# Reading a minibinder's interface with the Sequestosome-1 PB1 domain

A lysine projecting from a strand near the start of the chain was the landmark of this site on the PB1 domain of human Sequestosome-1. Around it lay several arginines and a patch of tyrosine and aliphatic side chains. The binder was a helical protein of 91 residues. All structures and outcomes here came from a predictive model, not from measurement, and real binding may differ.

Target sequence: SLTVKAYLLGKEDAAREIRRFSFCCSPEPEAEAEAAAGPGPCERLLSRVAALFPALRPGGFQAHYRDEDGDLVAFSSDEELTMAMSYVKDDIFRIYIKEK

Starting binder: SPEEMAKRAMEIIRKKIDELAKDPKKAEELIDKIEELGFDDHGVLNIAVEVFNKAKKTQSKEQIKRVLERMAKRFPAFDKEDVEFLLKSYQ

Structure prediction before any mutation:
Amino acid sequence: SLTVKAYLLGKEDAAREIRRFSFCCSPEPEAEAEAAAGPGPCERLLSRVAALFPALRPGGFQAHYRDEDGDLVAFSSDEELTMAMSYVKDDIFRIYIKEK
Amino acid sequence: SPEEMAKRAMEIIRKKIDELAKDPKKAEELIDKIEELGFDDHGVLNIAVEVFNKAKKTQSKEQIKRVLERMAKRFPAFDKEDVEFLLKSYQ
């Protein structure tokens, strides 16, 4: 599993809250048909974020990662999550949450 | 009750944050109290955010940076990158 630090951003990208949690990108091995019925890793991550931050509603926020230039880049799919994780440093995956 | 104890602990901390916002020399008193009351990682992170948001109303960026760096030295859950991230949103 991976340590995630989620930064809830407010007005002008000011930090409102920081939460730290463990997340497993890969689900436990199961039959492919059973795995296809469950949510992918990005949906699982965003569901965990929604559960951890009382201010957030499912679908009411956008997650971002910070790219090499320091810019916040939105992600919302498994493919985009894979890209986000390629920027992980020091075993901490940092994500930035903006309310819609 | 555990909920009442947590509320009282946070009330004590918020009073110390208010004192710190008026006087940055109070940083060690706040940090000592956080350790004394036994806050976990989540509590430490939330307190650091509250410190930043309250202190930025009355203190310079450099004064706040010194306070946050002292917190990061004492509490492993709050690290140098968190300090830099908070300071980016100053003003």

That lysine, the target's Lys5, joined its Arg94 in salt bridges to the binder's Asp79 and Asp82. The binder's third helix lay along the target strand containing Ile18 and Arg19, while its fifth helix covered the target's Tyr7 and Tyr96. Each candidate carried one swap in the reference, meaning the best binder up to that point.

## 1. Asp82Glu

With Asp82Glu, in the fifth helix, predicted binding was far weaker. The aspartate had paired with the target's Lys5 and Arg94 and hydrogen-bonded to its Tyr7, whereas the glutamate candidate could not be placed reliably. Since the charge was unchanged, the extra methylene probably pushed the carboxylate out of a position that served all these partners. The starting design remained the reference.

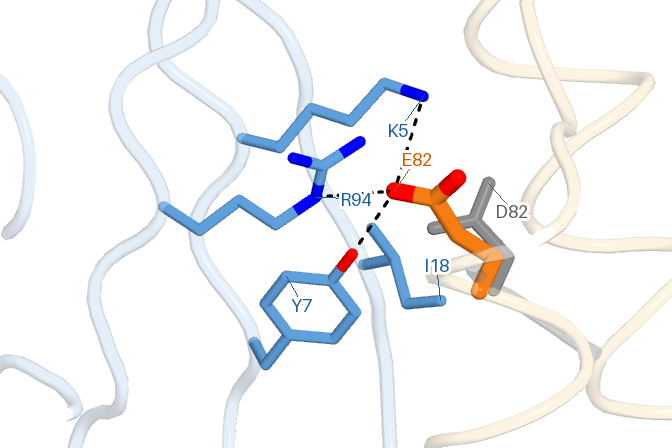
Asp82Glu, with the old side chain in gray, the new one in orange, and the target's Lys5, Tyr7, Ile18 and Arg94 in blue. These views use one predicted model apiece and draw its polar contacts as dashes; the discussion ignores those that don't recur across predictions.

## 2. Asp79Tyr

The loop swap Asp79Tyr was computed to be strongly unfavorable. Aspartate had formed salt bridges with the target's Lys5 and Arg94, and with tyrosine no trustworthy arrangement of the complex emerged. A bulky neutral ring was presumably a poor substitute for a compact anion beside these positive charges. Asp79 stayed.

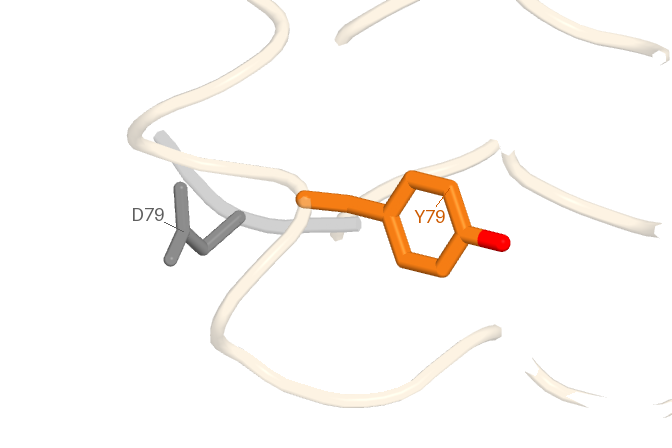
Asp79Tyr, with the old binder superposed on the new pose and no target residue near enough to draw.

## 3. Leu45Val

Leu45Val, in the third helix, was inferior by the score. Leucine had rested against the target's Ile18, and valine touched both Ile18 and Arg20. Neighboring contacts shifted: the binder's His42 left the target's Arg19 for the backbone of Arg20, and the binder's Val49 lost the target's Arg16. The shorter, beta-branched side chain may have seated the helix less well, and leucine was retained.

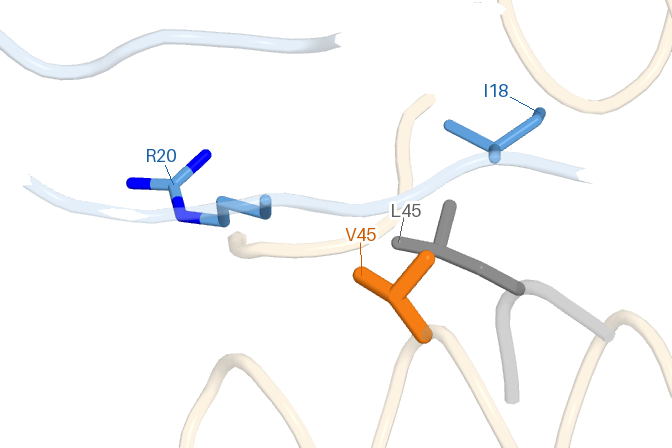
Leu45Val beside the target's Ile18 and Arg20.

## 4. Phe85Ile

Phe85Ile, in the fifth helix, was predicted to strengthen binding. The phenyl ring had contacted the target's Tyr7, Leu9, Ala15 and Tyr96, while isoleucine kept only the tyrosines. The contacts alone did not explain the gain, although an aliphatic group may have fitted against those rings more easily than a rigid phenyl. This candidate became the reference.

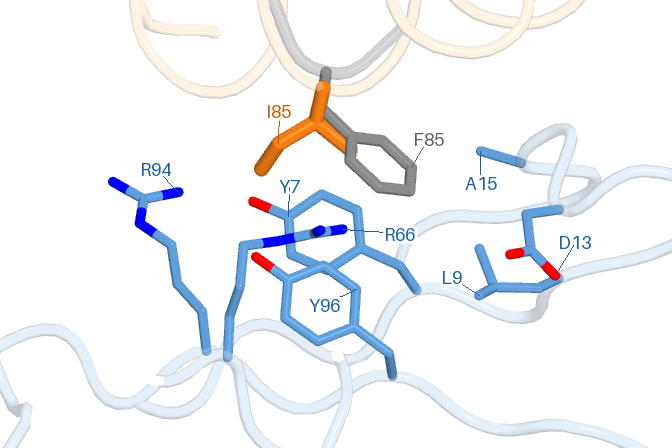
Phe85Ile among target residues including Tyr7, Leu9, Ala15 and Tyr96.

## 5. Leu45Met

Leu45Met left predicted binding essentially unchanged. Methionine lay against the target's Ile18 just as leucine had. Taken with the valine result, this suggested that the position accepted longer hydrophobic side chains without a branch next to the backbone. The reference kept leucine.

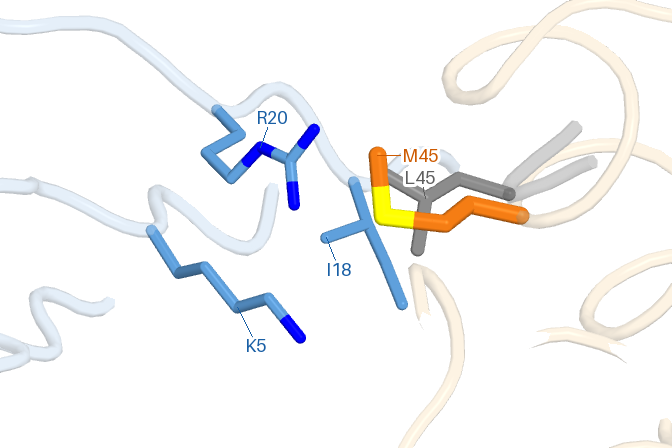
Leu45Met with the target's Lys5, Ile18 and Arg20.

## 6. Val49Asp

The Val49Asp candidate was expected to be a much weaker binder. From the third helix, valine had made nonpolar contact with the target's Arg16 and Ile18; with aspartate, the model found no dependable docking. A carboxylate is costly to strip of water, and beside the target's isoleucine that cost probably outweighed any attraction to the arginine. The swap was dropped.

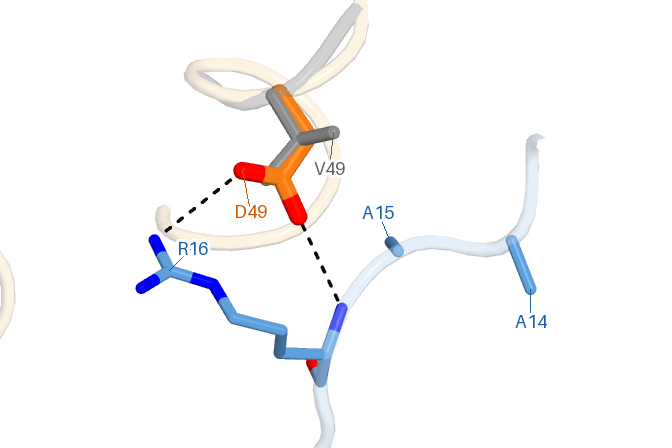
Val49Asp, with the old binder superposed on the new pose, near the target's Ala14, Ala15 and Arg16.

## 7. Asp41Gln

By the score, Asp41Gln was far inferior. This third-helix aspartate had formed a salt bridge with the target's Arg20, which glutamine reduced to a hydrogen bond. Elsewhere, the binder's Val49 came away from the target's Arg16 and Ile18, and the binder's Asp82 lost its bridge to the target's Arg94. The charge pair seemed to help position the wider interface, and Asp41 was kept.

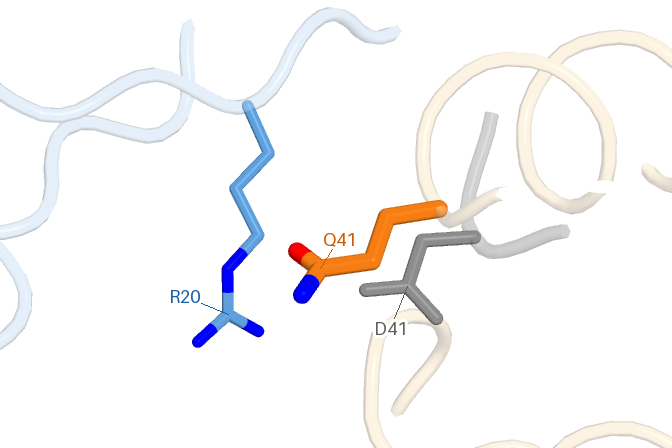
Asp41Gln next to the target's Arg20.

## 8. His42Asn

Predicted binding was stronger with His42Asn, one position further along the helix. In the reference, histidine had simply leaned on the target's Arg19. Asparagine preserved that contact and added a hydrogen bond to the backbone of the target's Arg20, so its small amide plausibly suited the exposed main chain of the strand. The swap joined Ile85 in the reference.

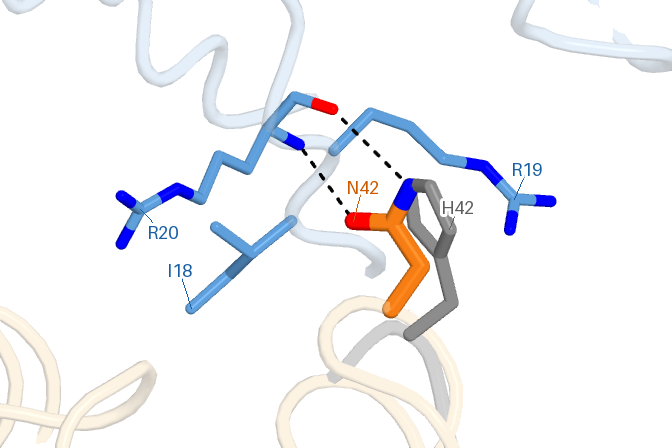
His42Asn alongside the target's Ile18, Arg19 and Arg20.

## 9. Ile85Leu

Ile85Leu was computed to be slightly favorable. Leucine held on to the target's Tyr7 and gave up Tyr96, while its backbone formed a hydrogen bond with that of the target's Ala15. The binder's third helix also gained contacts with the target's Arg19 and Arg20, though its Val49 lost the target's Arg16 and Ile18. Moving the side-chain branch outward may have let the backbones approach. Leucine was carried forward.

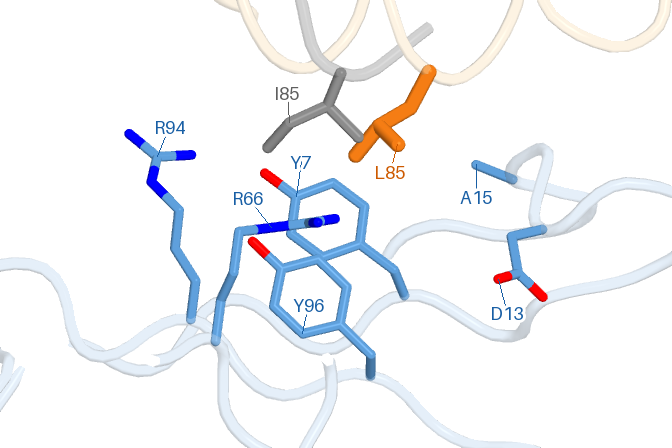
Ile85Leu among target residues including Tyr7, Ala15 and Tyr96.

## 10. Leu85Met

At the same position, Leu85Met was slightly superior by the score. Methionine retained the contact with the target's Tyr7 and the backbone bond to its Ala15, and recovered its Tyr96. Next door, the binder's Leu86 reached the target's Ile18. A flexible, unbranched chain could apparently touch both tyrosines without disturbing the backbone bond. Met85 entered the reference.

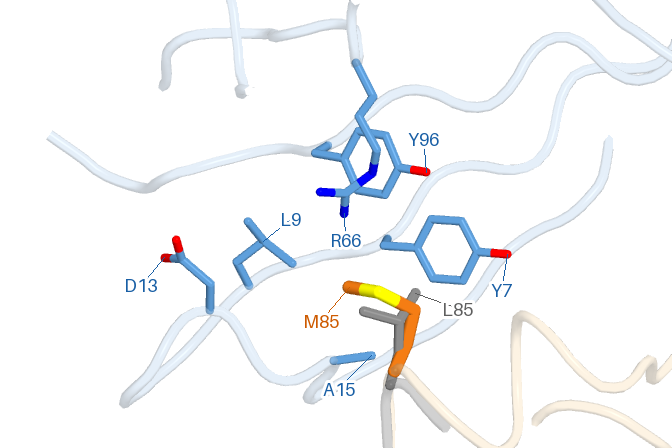
Leu85Met with target residues including Tyr7, Leu9, Ala15 and Tyr96.

## 11. Asn46Ser

Asn46Ser, in the third helix, was about level with the reference by the score. Asparagine had made no consistent contact with the target, and serine only grazed the target's Arg19. Exchanging small polar groups at the margin of the interface seemed to matter little, and Asn46 stayed.

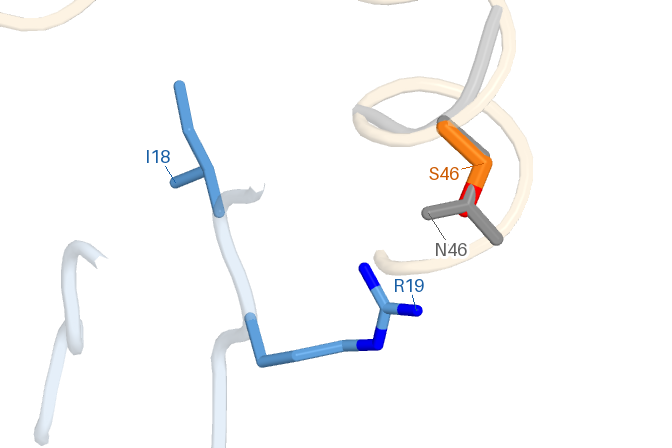
Asn46Ser near the target's Ile18 and Arg19.

## 12. Glu81Gln

The fifth-helix swap Glu81Gln was computed to be roughly neutral. Glutamate had lain against the target's Arg94 without a salt bridge in this reference; glutamine lay there too and added a hydrogen bond. The charge was perhaps dispensable because the binder's Asp79 and Asp82 already paired with that arginine. The swap was not adopted.

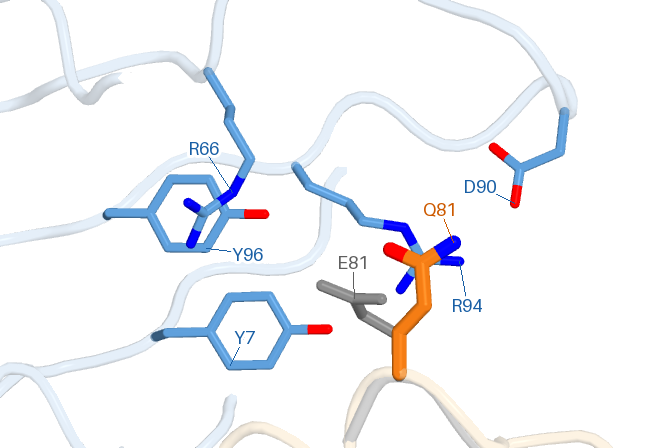
Glu81Gln with target residues including Tyr7, Arg66, Arg94 and Tyr96.

## 13. Lys88Asn

Lys88Asn, late in the fifth helix, was predicted to weaken binding. Lysine had touched the target's Ala14 while sitting near the like charge of its Arg66. Asparagine kept the alanine contact and removed the apparent repulsion, so the local contacts did not account for the result. Nearby, the binder's Leu86 lost the target's Ala15 as the binder's Met85 gained packing there. Lysine remained.

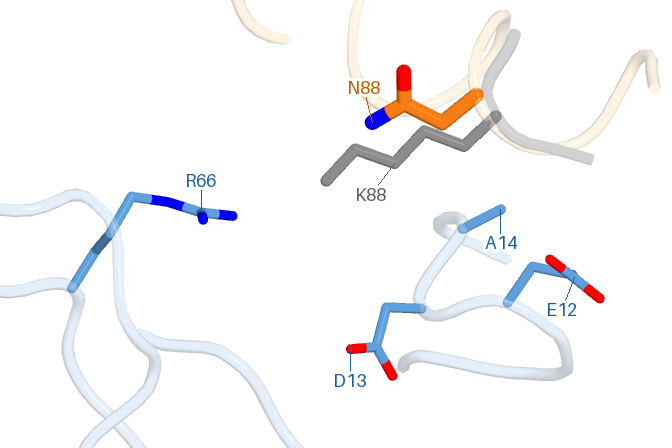
Lys88Asn beside the target's Glu12, Asp13, Ala14 and Arg66.

## 14. Asn42Gly

With Asn42Gly, the candidate was expected to be a weaker binder. Asparagine's contact with the target's Arg19 and its hydrogen bond to the backbone of Arg20 both disappeared, and glycine made no lasting contact in their place. The binder's Asp82 also lost its bridge to the target's Arg94. These losses, perhaps with glycine's tendency to loosen helices, were the likely cause. Asn42 was retained.

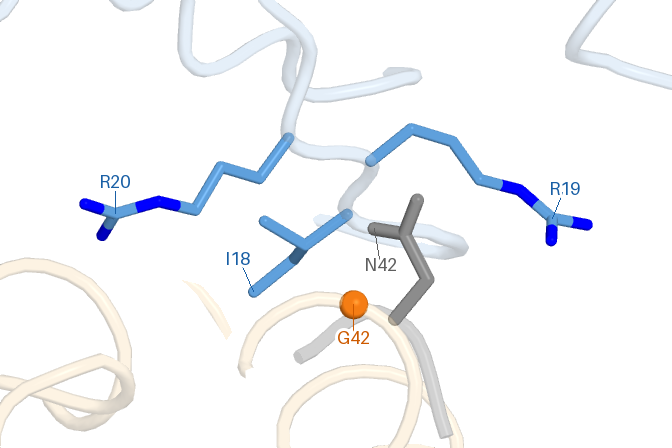
Asn42Gly opposite the target's Ile18, Arg19 and Arg20.

## The final design and what the target favored

The best design was candidate 10, which differed from the start by His42Asn and Phe85Met. It was far superior to the start by the score, and its interface was predicted with confidence.

Final binder: SPEEMAKRAMEIIRKKIDELAKDPKKAEELIDKIEELGFDDNGVLNIAVEVFNKAKKTQSKEQIKRVLERMAKRFPAFDKEDVEMLLKSYQ

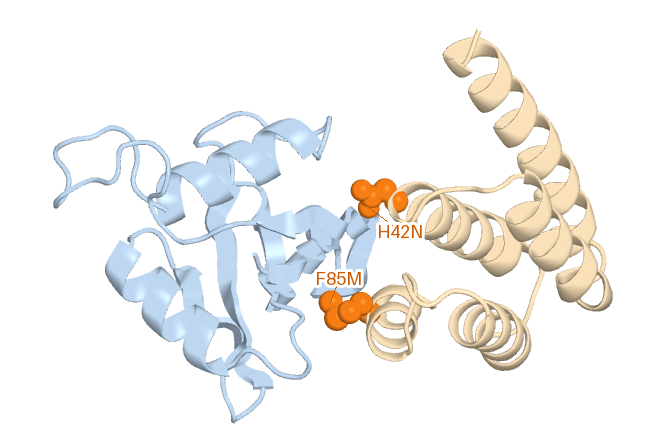
The whole final complex, with the target in pale blue, the binder in pale orange, and the changed binder side chains Asn42 and Met85 as orange spheres.

The predictions favored well-placed acids opposite the target's basic residues: binder Asp79 and Asp82 against target Lys5 and Arg94, and binder Asp41 against target Arg20. They also favored a small amide at binder position 42, able to bond to the target's backbone, and a flexible aliphatic chain at position 85 against the target's Tyr7 and Tyr96, where methionine narrowly led. Near the target's Ile18, they preferred leucine or methionine at binder position 45 and valine over aspartate at 49.

The binder changes to avoid, by these predictions, were lengthening Asp82, replacing Asp41 or Asp79 with a neutral residue, putting an acid at 49, shortening Leu45 to valine and removing the side chain at 42. Lysine was also preferred to asparagine at 88, for no clear structural reason, whereas positions 46 and 81 tolerated the conservative polar swaps tried.